# Fitting a minibinder to a YceI-like protein

Our target is a lipid/polyisoprenoid-binding YceI-like domain-containing protein from Shewanella. The site spans helices and neighboring strands and loops, with a mix of hydrophobic and charged side chains.

Here is the target: MNKLLIGILLCSIGATASASPWTVDSKNSNVNFVSTKKVNVAEVHHFNAFSGQLDDTGKFALTIELASVWTNIEIRDTRMKELLFEVGKFPTLSLSSNIELAKLADIPVGGTSVMDISVELSLHGKTQTMPVTVTIAKLSNKQLLVVSTQPVIVNAANFGLTSGIEKLRDIAGLTSISQAVPVSFVLNLTR

And here is our starting minibinder, 91 residues long: GLIMMIERMLKILKIMRKILKIMLKMLKNKNSKGAKMMKKMLKKMKYMVDNMIEALYEELDDLERQSGDGINELYPHLNPAQRRRIRRQRQ

Folding the sequences together gives this model.
């Protein structure tokens, strides 16, 4: 008699709990970018510290600590922080977007979906709205994998970074460093 | 050879850089005219050492790519020691 009523109540509680926010698991995520020097020499760099959340209204926010840049060469990391990002004044890259939660909910467990989203990217005191294409895999009801379907191309001029790249080029004695920077990511979201 | 010599120079320059950082830290709270002049000189020396370190990393990268084996191009995210290990595995 009470076992059936308990089962109905537990199902109702479970349904209401599905609205908890998604959090970026930075330990199992990566954000990387490609820097191309001397025209044809490409290197892959990344950031070690970032955080993000998708709330129950569909607002996604990602924050990258620019001081966590990693190029495998400590001097270069220091110079990127000081001369390019100017992390003393602009410590973070911020990204925000509005996600259609219904489309996310429609992905079956084990399924994937490709989404075109509009993001607002703030970097070096400049803000740009840009389209981003992501592939979302629903690994479980508590885990999403979000992958850049295509690289995001960041143009240094759009963020006032042109002169910083030229300073890095000149100091390193390089003939060129590309002003176009491909970015890719794999974000693990959990709740 | 030449790669080994560059690696030795990098080791020495990294030690020099560490010493310059320590000397700058020791002068941080000193504000005499002599201390300010010394800080300026040490910052300039550190800048020159930093430039030398970065230039040597570029030279090392150039020398490794001269081998023509494509390892630096295939593995742009690895450090030189990791790439050398891959080269040995391919021999």
């Amino acid at each position: 008699m009470n076992k059936l009523l308990i089962g109905i109540l537990l199902c109702s509680i479970g349904a209401t709990a599905s609205a908890s926010p998604w959090t970026v698991d930075s330990k199992n995520s990566n954000v990387n970018f490609v820097s191309t020097k001397k025209v044809n020499v490409a290197e892959v760099h990344h950031f070690n510290a970032f955080s993000g959340q998708l709330d129950d209204t569909g607002k996604f926010a990602l924050t990258i600590e620019l001081a966590s840049v990693w190029t495998n060469i400590e001097i270069r990391d220091t110079r990127m922080k000081e001369l390019l990002f100017e992390v003393g004044k602009f410590p973070t890259l911020s990204l925000s977007s509005n996600i259609e939660l219904a489309k996310l909910a429609d992905i079956p467990v084990g399924g994937t979906s490709v989404m075109d989203i509009s993001v607002e990217l703030s970097l070096h005191g400049k803000t740009q709205t840009m389209p981003v294409t992501v592939t979302i895999a629903k690994l479980s009801n508590k885990q999403l994998l979000v992958v850049s379907t295509q690289p995001v191309i960041v143009n240094a001029a759009n963020f006032g970074l042109t002169s910083g790249i030229e300073k890095l080029r000149d100091i390193a004695g390089l003939t060129s460093i590309s002003q176009a920077v491909p970015v890719s990511f794999v974000l693990n979201l959990t709740r | 050879g030449l790669i080994m010599m560059i690696e030795r120079m990098l080791k020495i320059l990294k030690i020099m850089r560490k010493i310059l950082k320590i000397m700058l830290k020791m002068l941080k709270n000193k504000n005499s005219k002599g201390a300010k002049m010394m800080k300026k000189m040490l910052k300039k020396m550190k800048y020159m050492v930093d430039n030398m370190i970065e230039a040597l990393y570029e030279e090392l990268d150039d020398l490794e790519r001269q081998s023509g084996d494509g390892i630096n191009e295939l593995y742009p995210h690895l450090n030189p020691a990791q790439r050398r290990r891959i080269r040995r595995q391919r021999q």

Every structure here is computed, and every binding change reflects how a structure-predicting model rates the interface, not a measurement.

Each candidate adds mutations to the best design so far, which we'll call the reference. Mutations are always in the binder.

## The second helix and the loop beyond it

We begin with K46I, on the binder's second helix, and H77F, in the following loop. K46 has no lasting contact, while H77 rests against target V44.

Predicted binding is essentially unchanged, so we keep the starting design. I46 remains unengaged, and F77 reaches target H46 and W70 as well as V44. Extra contact, then, need not bring a predicted gain.

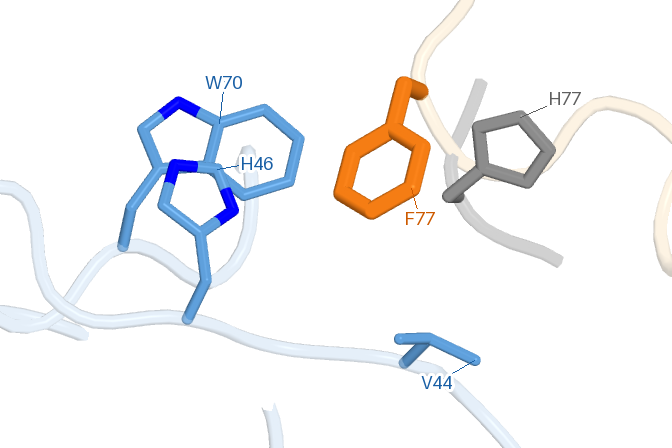
H77F beside target V44, H46 and W70, with the old side chain gray, the new one orange and target residues blue. In every panel, a dashed line is a polar contact in that particular model; the text follows the consensus of the predictions, so the two can differ.

Next come E58K, R65K and N79E. E58 forms salt bridges with target K37 and K38 and touches L174; R65 meets target V41, and binder N79 meets target N72.

This candidate is predicted to weaken binding, and the model cannot place it reliably. A lysine facing the target's lysines plausibly turns attraction into repulsion, though the other mutations may contribute.

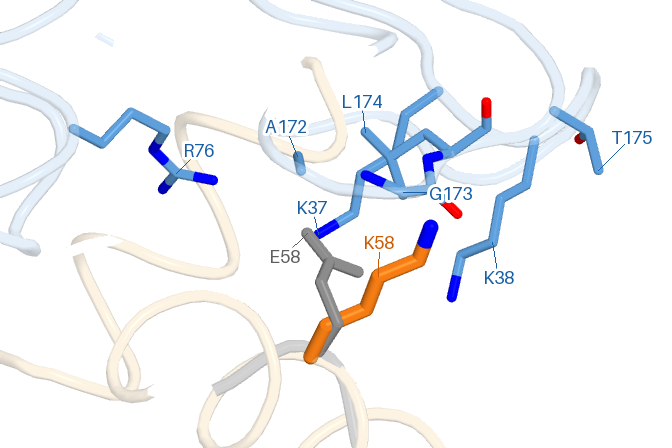
E58K, overlaid on the reference pose, near target K37, K38, R76 and L174.

Now consider D50Q, E54G and L78S. D50 lies against target I75, E54 pairs with target R79 and touches A172, and L78 has no regular partner.

We get what is expected to be a weaker binder, with no dependable pose. Removing acids near target R79 may matter, as may putting flexible glycine into a helix.

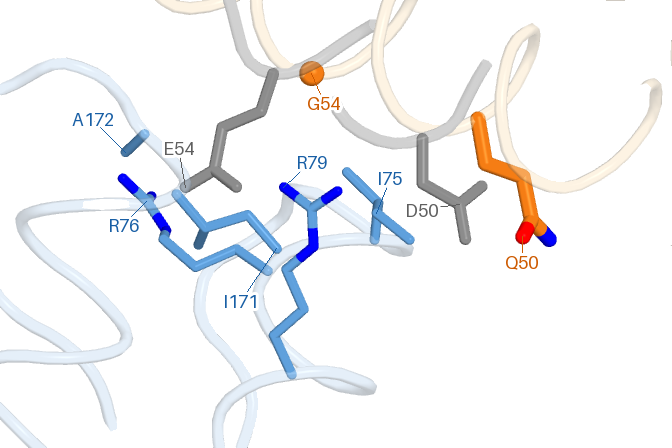
E54G and D50Q with target I75, R79 and A172.

Our next candidate carries Y47W, D50E and E54F. Y47 only grazes target R79 and I171, D50 leans on target I75, and E54 has its salt bridge to target R79.

Together they are predicted to strengthen binding greatly, and this becomes the reference. W47 lies against target R79 and L83, with a backbone hydrogen bond to R79. E50 keeps target I75 and takes over the salt bridge, while F54 settles among target I75, R76, R79, I171 and A172. The likely benefit is covering a hydrophobic patch while still pairing the arginine's charge, although we can't credit any one mutation.

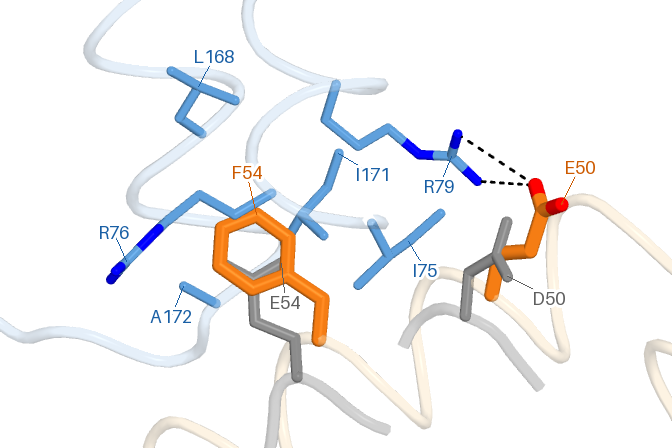
E54F and D50E among target I75, R76, R79, I171 and A172.

## Around the target's I75 and R79

From there we try R17S, E50D and F54I. R17, on the first helix, now pairs with target E74; E50 pairs with target R79, and F54 covers the hydrophobic patch.

The combination is expected to hurt. S17 loses touch with the target, D50 keeps the salt bridge, and I54 stays on the patch but no longer reaches target R76. The lost charge pair or the smaller side chain at 54 could be responsible.

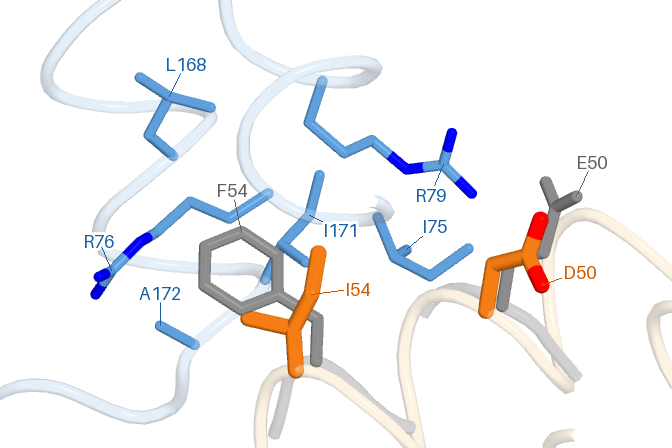
F54I and E50D facing target I75, R76, R79 and I171.

What about R17S with W47M? These replace the partner of target E74 and the ring lying on target R79 and L83.

By the model, this candidate is far less likely to bind. S17 again has no partner, and M47 retains only the backbone hydrogen bond. Since the previous candidate shares R17S and loses less, we may suspect the missing ring, without having isolated it.

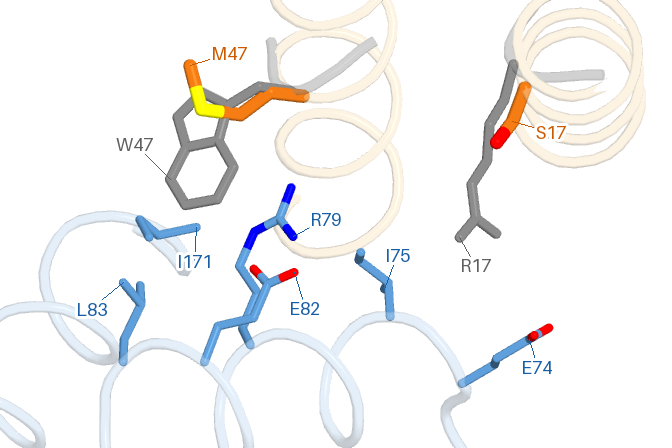
W47M and R17S with target E74, R79 and L83.

Take E50D, N51D and F54E. All the original residues meet target R79: E50 through charge, N51 through a hydrogen bond, and F54 through packing.

The set is predicted to impair binding severely, and no clear bound arrangement emerges. Acids might seem natural beside an arginine, but clustered ones repel each other, and glutamate is probably a poor cover for target I75 and I171.

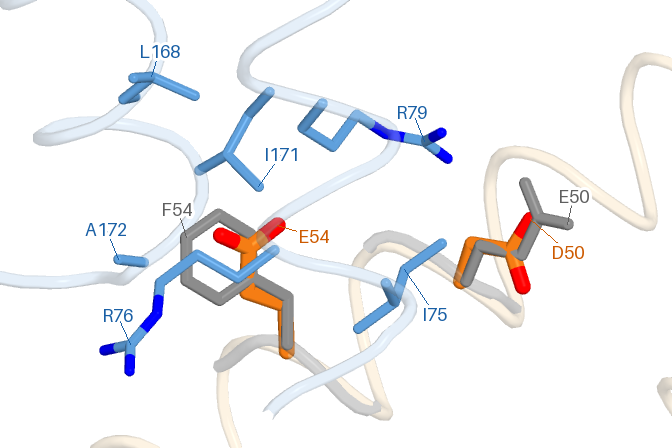
F54E and E50D, superimposed on the reference pose, near target I75, R79 and I171.

We turn to W47H, E50F and E58W. W47 and E50 both engage target R79, while E58 pairs with target K37 and R76 and touches A172 and L174.

A much weaker binder is expected. Its placement is uncertain, so contacts can't tell us why, but it gives up salt-bridging acids and shrinks the ring at 47.

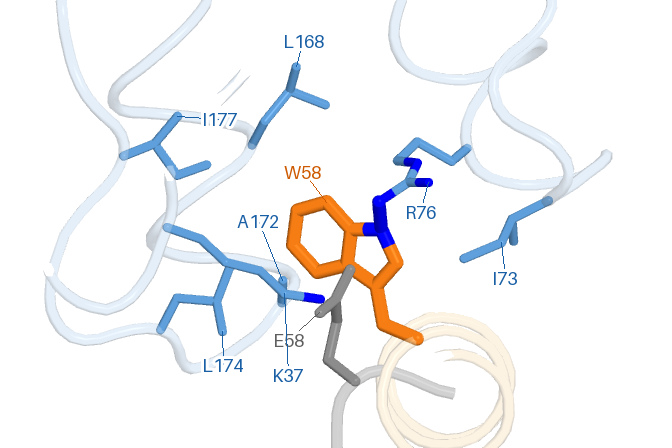
E58W amid target K37, R76, A172 and L174.

Now we introduce leucines: W47L, E50L and P80L. W47 sits on target R79 and L83, E50 on target I75 and R79, and P80, in the third helix, brushes target N72.

These mutations are predicted to weaken binding sharply. L47 hardly reaches target R79, and L50 touches it without pairing its charge. Binder R17 also loses its salt bridge. L80 gains backbone hydrogen bonding with target N72, apparently too little to compensate.

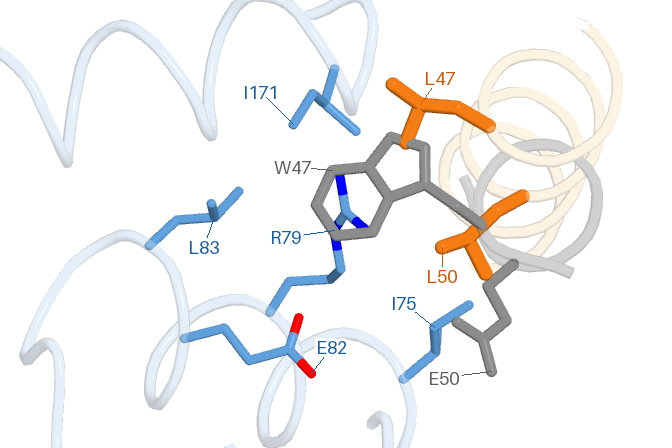
E50L and W47L beside target I75, R79 and L83.

Next are W47F, F54Y and N79Q. W47 covers target R79 and L83, F54 occupies the hydrophobic patch, and binder N79 now only skims target N72.

Binding is expected to stay about the same, and the reference stands. F47 keeps target R79 but loses L83, Y54 preserves the phenylalanine's contacts, and Q79 hydrogen-bonds to target N72. Other aromatic rings seem tolerated, though small gains and losses could be cancelling.

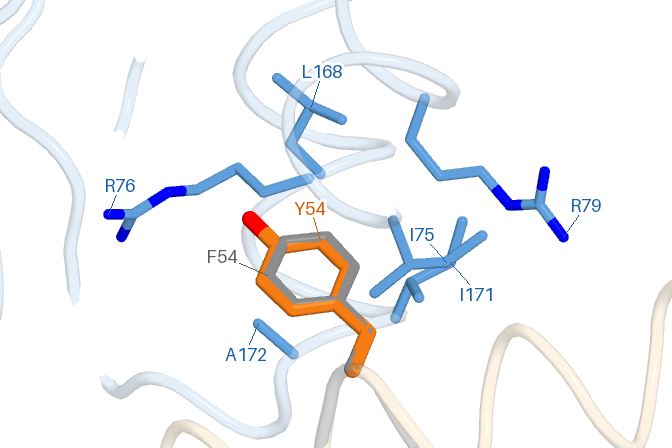
F54Y against target I75, R76, R79, I171 and A172.

## The charged flanks and the target's N72 loop

Consider E50K, A55L and E58D. E50 pairs with target R79, A55 sits against target A172, and E58 bridges to target K37 and R76.

This trio is expected to hurt badly, and the model finds no convincing pose. Lysine may repel the target's R79, leucine may crowd its A172, and aspartate may fall short of its basic partners.

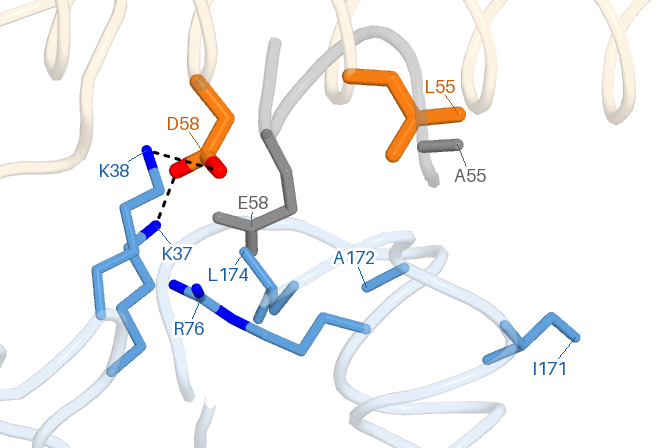
E58D and A55L near target K37, R76 and A172.

Another candidate combines E50R with L78Y. E50 contacts target I75 and R79, while L78 makes only glancing contact with target N72.

The model makes this one much less likely to bind, again without a trustworthy placement. Both candidates with a positive charge at 50 fare poorly, which suggests repulsion from target R79, although neither tests that mutation alone.

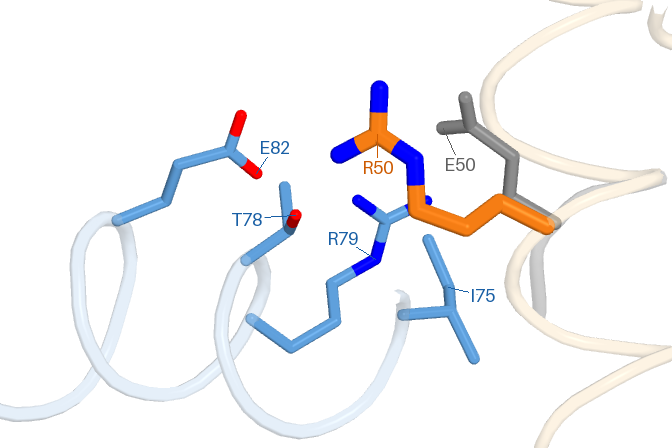
E50R, laid over the reference pose, with target I75, T78, R79 and E82.

Now we pair I53M with N79Q. Both original residues are at the margins, I53 just brushing target I75 and N79 just brushing target N72.

The pair is predicted to improve binding, and we carry both into a new reference. Q79 hydrogen-bonds to target N72, while M53 still scarcely meets target I75. Elsewhere, binder Y57 gains target I75, R65 pairs with target E43, and P76 makes a backbone hydrogen bond to target N72. Glutamine's extra reach may help, or the binder may seat differently; recall that N79Q also appears in a candidate with no predicted gain.

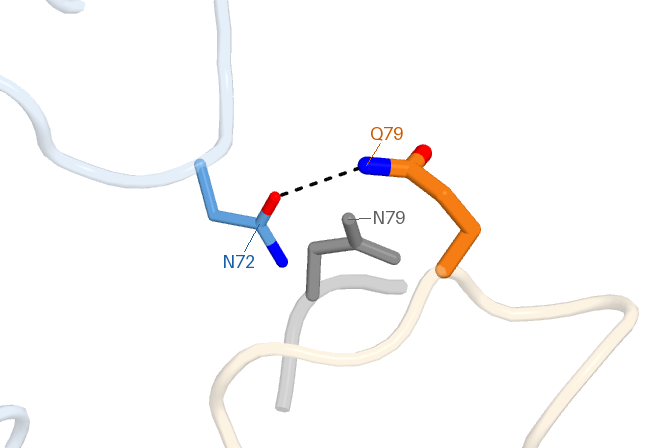
N79Q next to target N72.

From this reference we make M53I and H77G. M53 grazes target I75, while H77 now rests on target W70 and makes a backbone hydrogen bond to N72.

The change is predicted to impair binding. I53 remains marginal, G77 nearly lets go of target W70 and N72, and the recently gained contacts of binder Y57 and R65 disappear. Glycine may loosen the loop, but we can't separate that from the reversal at 53.

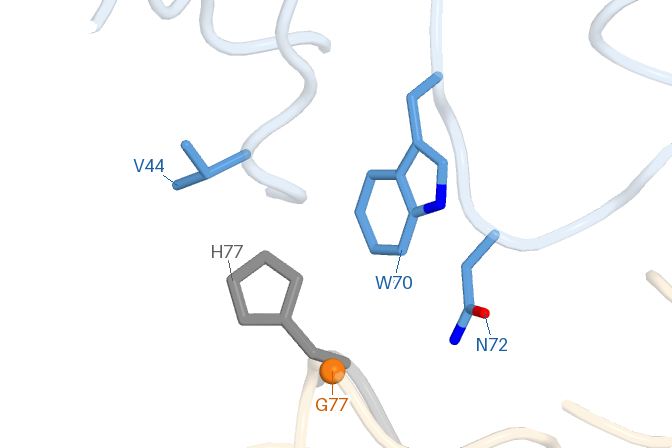
H77G alongside target V44, W70 and N72.

Then we have F54E, E58M and D61K. F54 covers the hydrophobic patch, E58 pairs with target K37 and R76, and D61 also pairs with target K37.

This is expected to be a far weaker binder. E54 touches target R76 and pairs with R79 but abandons the hydrophobic residues. M58 lies on target I73 and A172, K61 only skims target N72, and binder W47 loses its hold. A new salt bridge apparently cannot repay the lost packing and charge pairs.

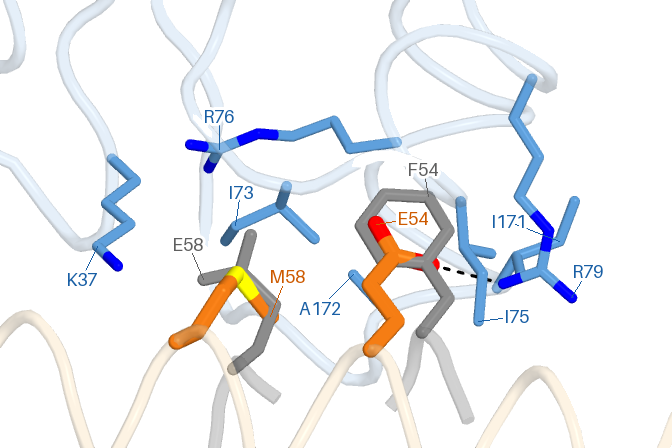
F54E and E58M with target K37, I73, R76, R79 and A172.

## The interface as a whole

Our best design carries Y47W, D50E, I53M, E54F and N79Q. It has a confidently modelled interface and is predicted to bind far more strongly than the starting design.

Here is its sequence: GLIMMIERMLKILKIMRKILKIMLKMLKNKNSKGAKMMKKMLKKMKWMVENMMFALYEELDDLERQSGDGINELYPHLQPAQRRRIRRQRQ

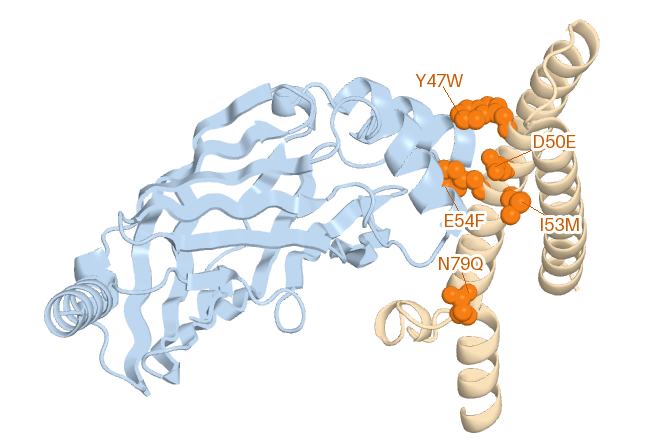
The final complex, with the target pale blue, the binder pale orange and side chains that differ from the start as orange spheres.

So what does this target want? The predictions favor a helix with aromatic rings at 47 and 54, the first over target R79 and L83, the second among target I75, I171 and A172. They favor acids alongside: glutamate at 50 for target R79, and glutamate at 58 for target K37 and R76, supported by binder D61 and D62. More tentatively, they favor methionine at 53 together with glutamine at 79, which reaches target N72.

Because mutations come in groups, our cautions are inferences too. The predictions argue against positive charge at 50 or 58, methionine, leucine or histidine at 47, giving up the ring at 54, and glycine at 77. They also favor keeping binder R17 opposite target E74. In short, the favored binder covers the hydrophobic patch while giving the surrounding charges a partner.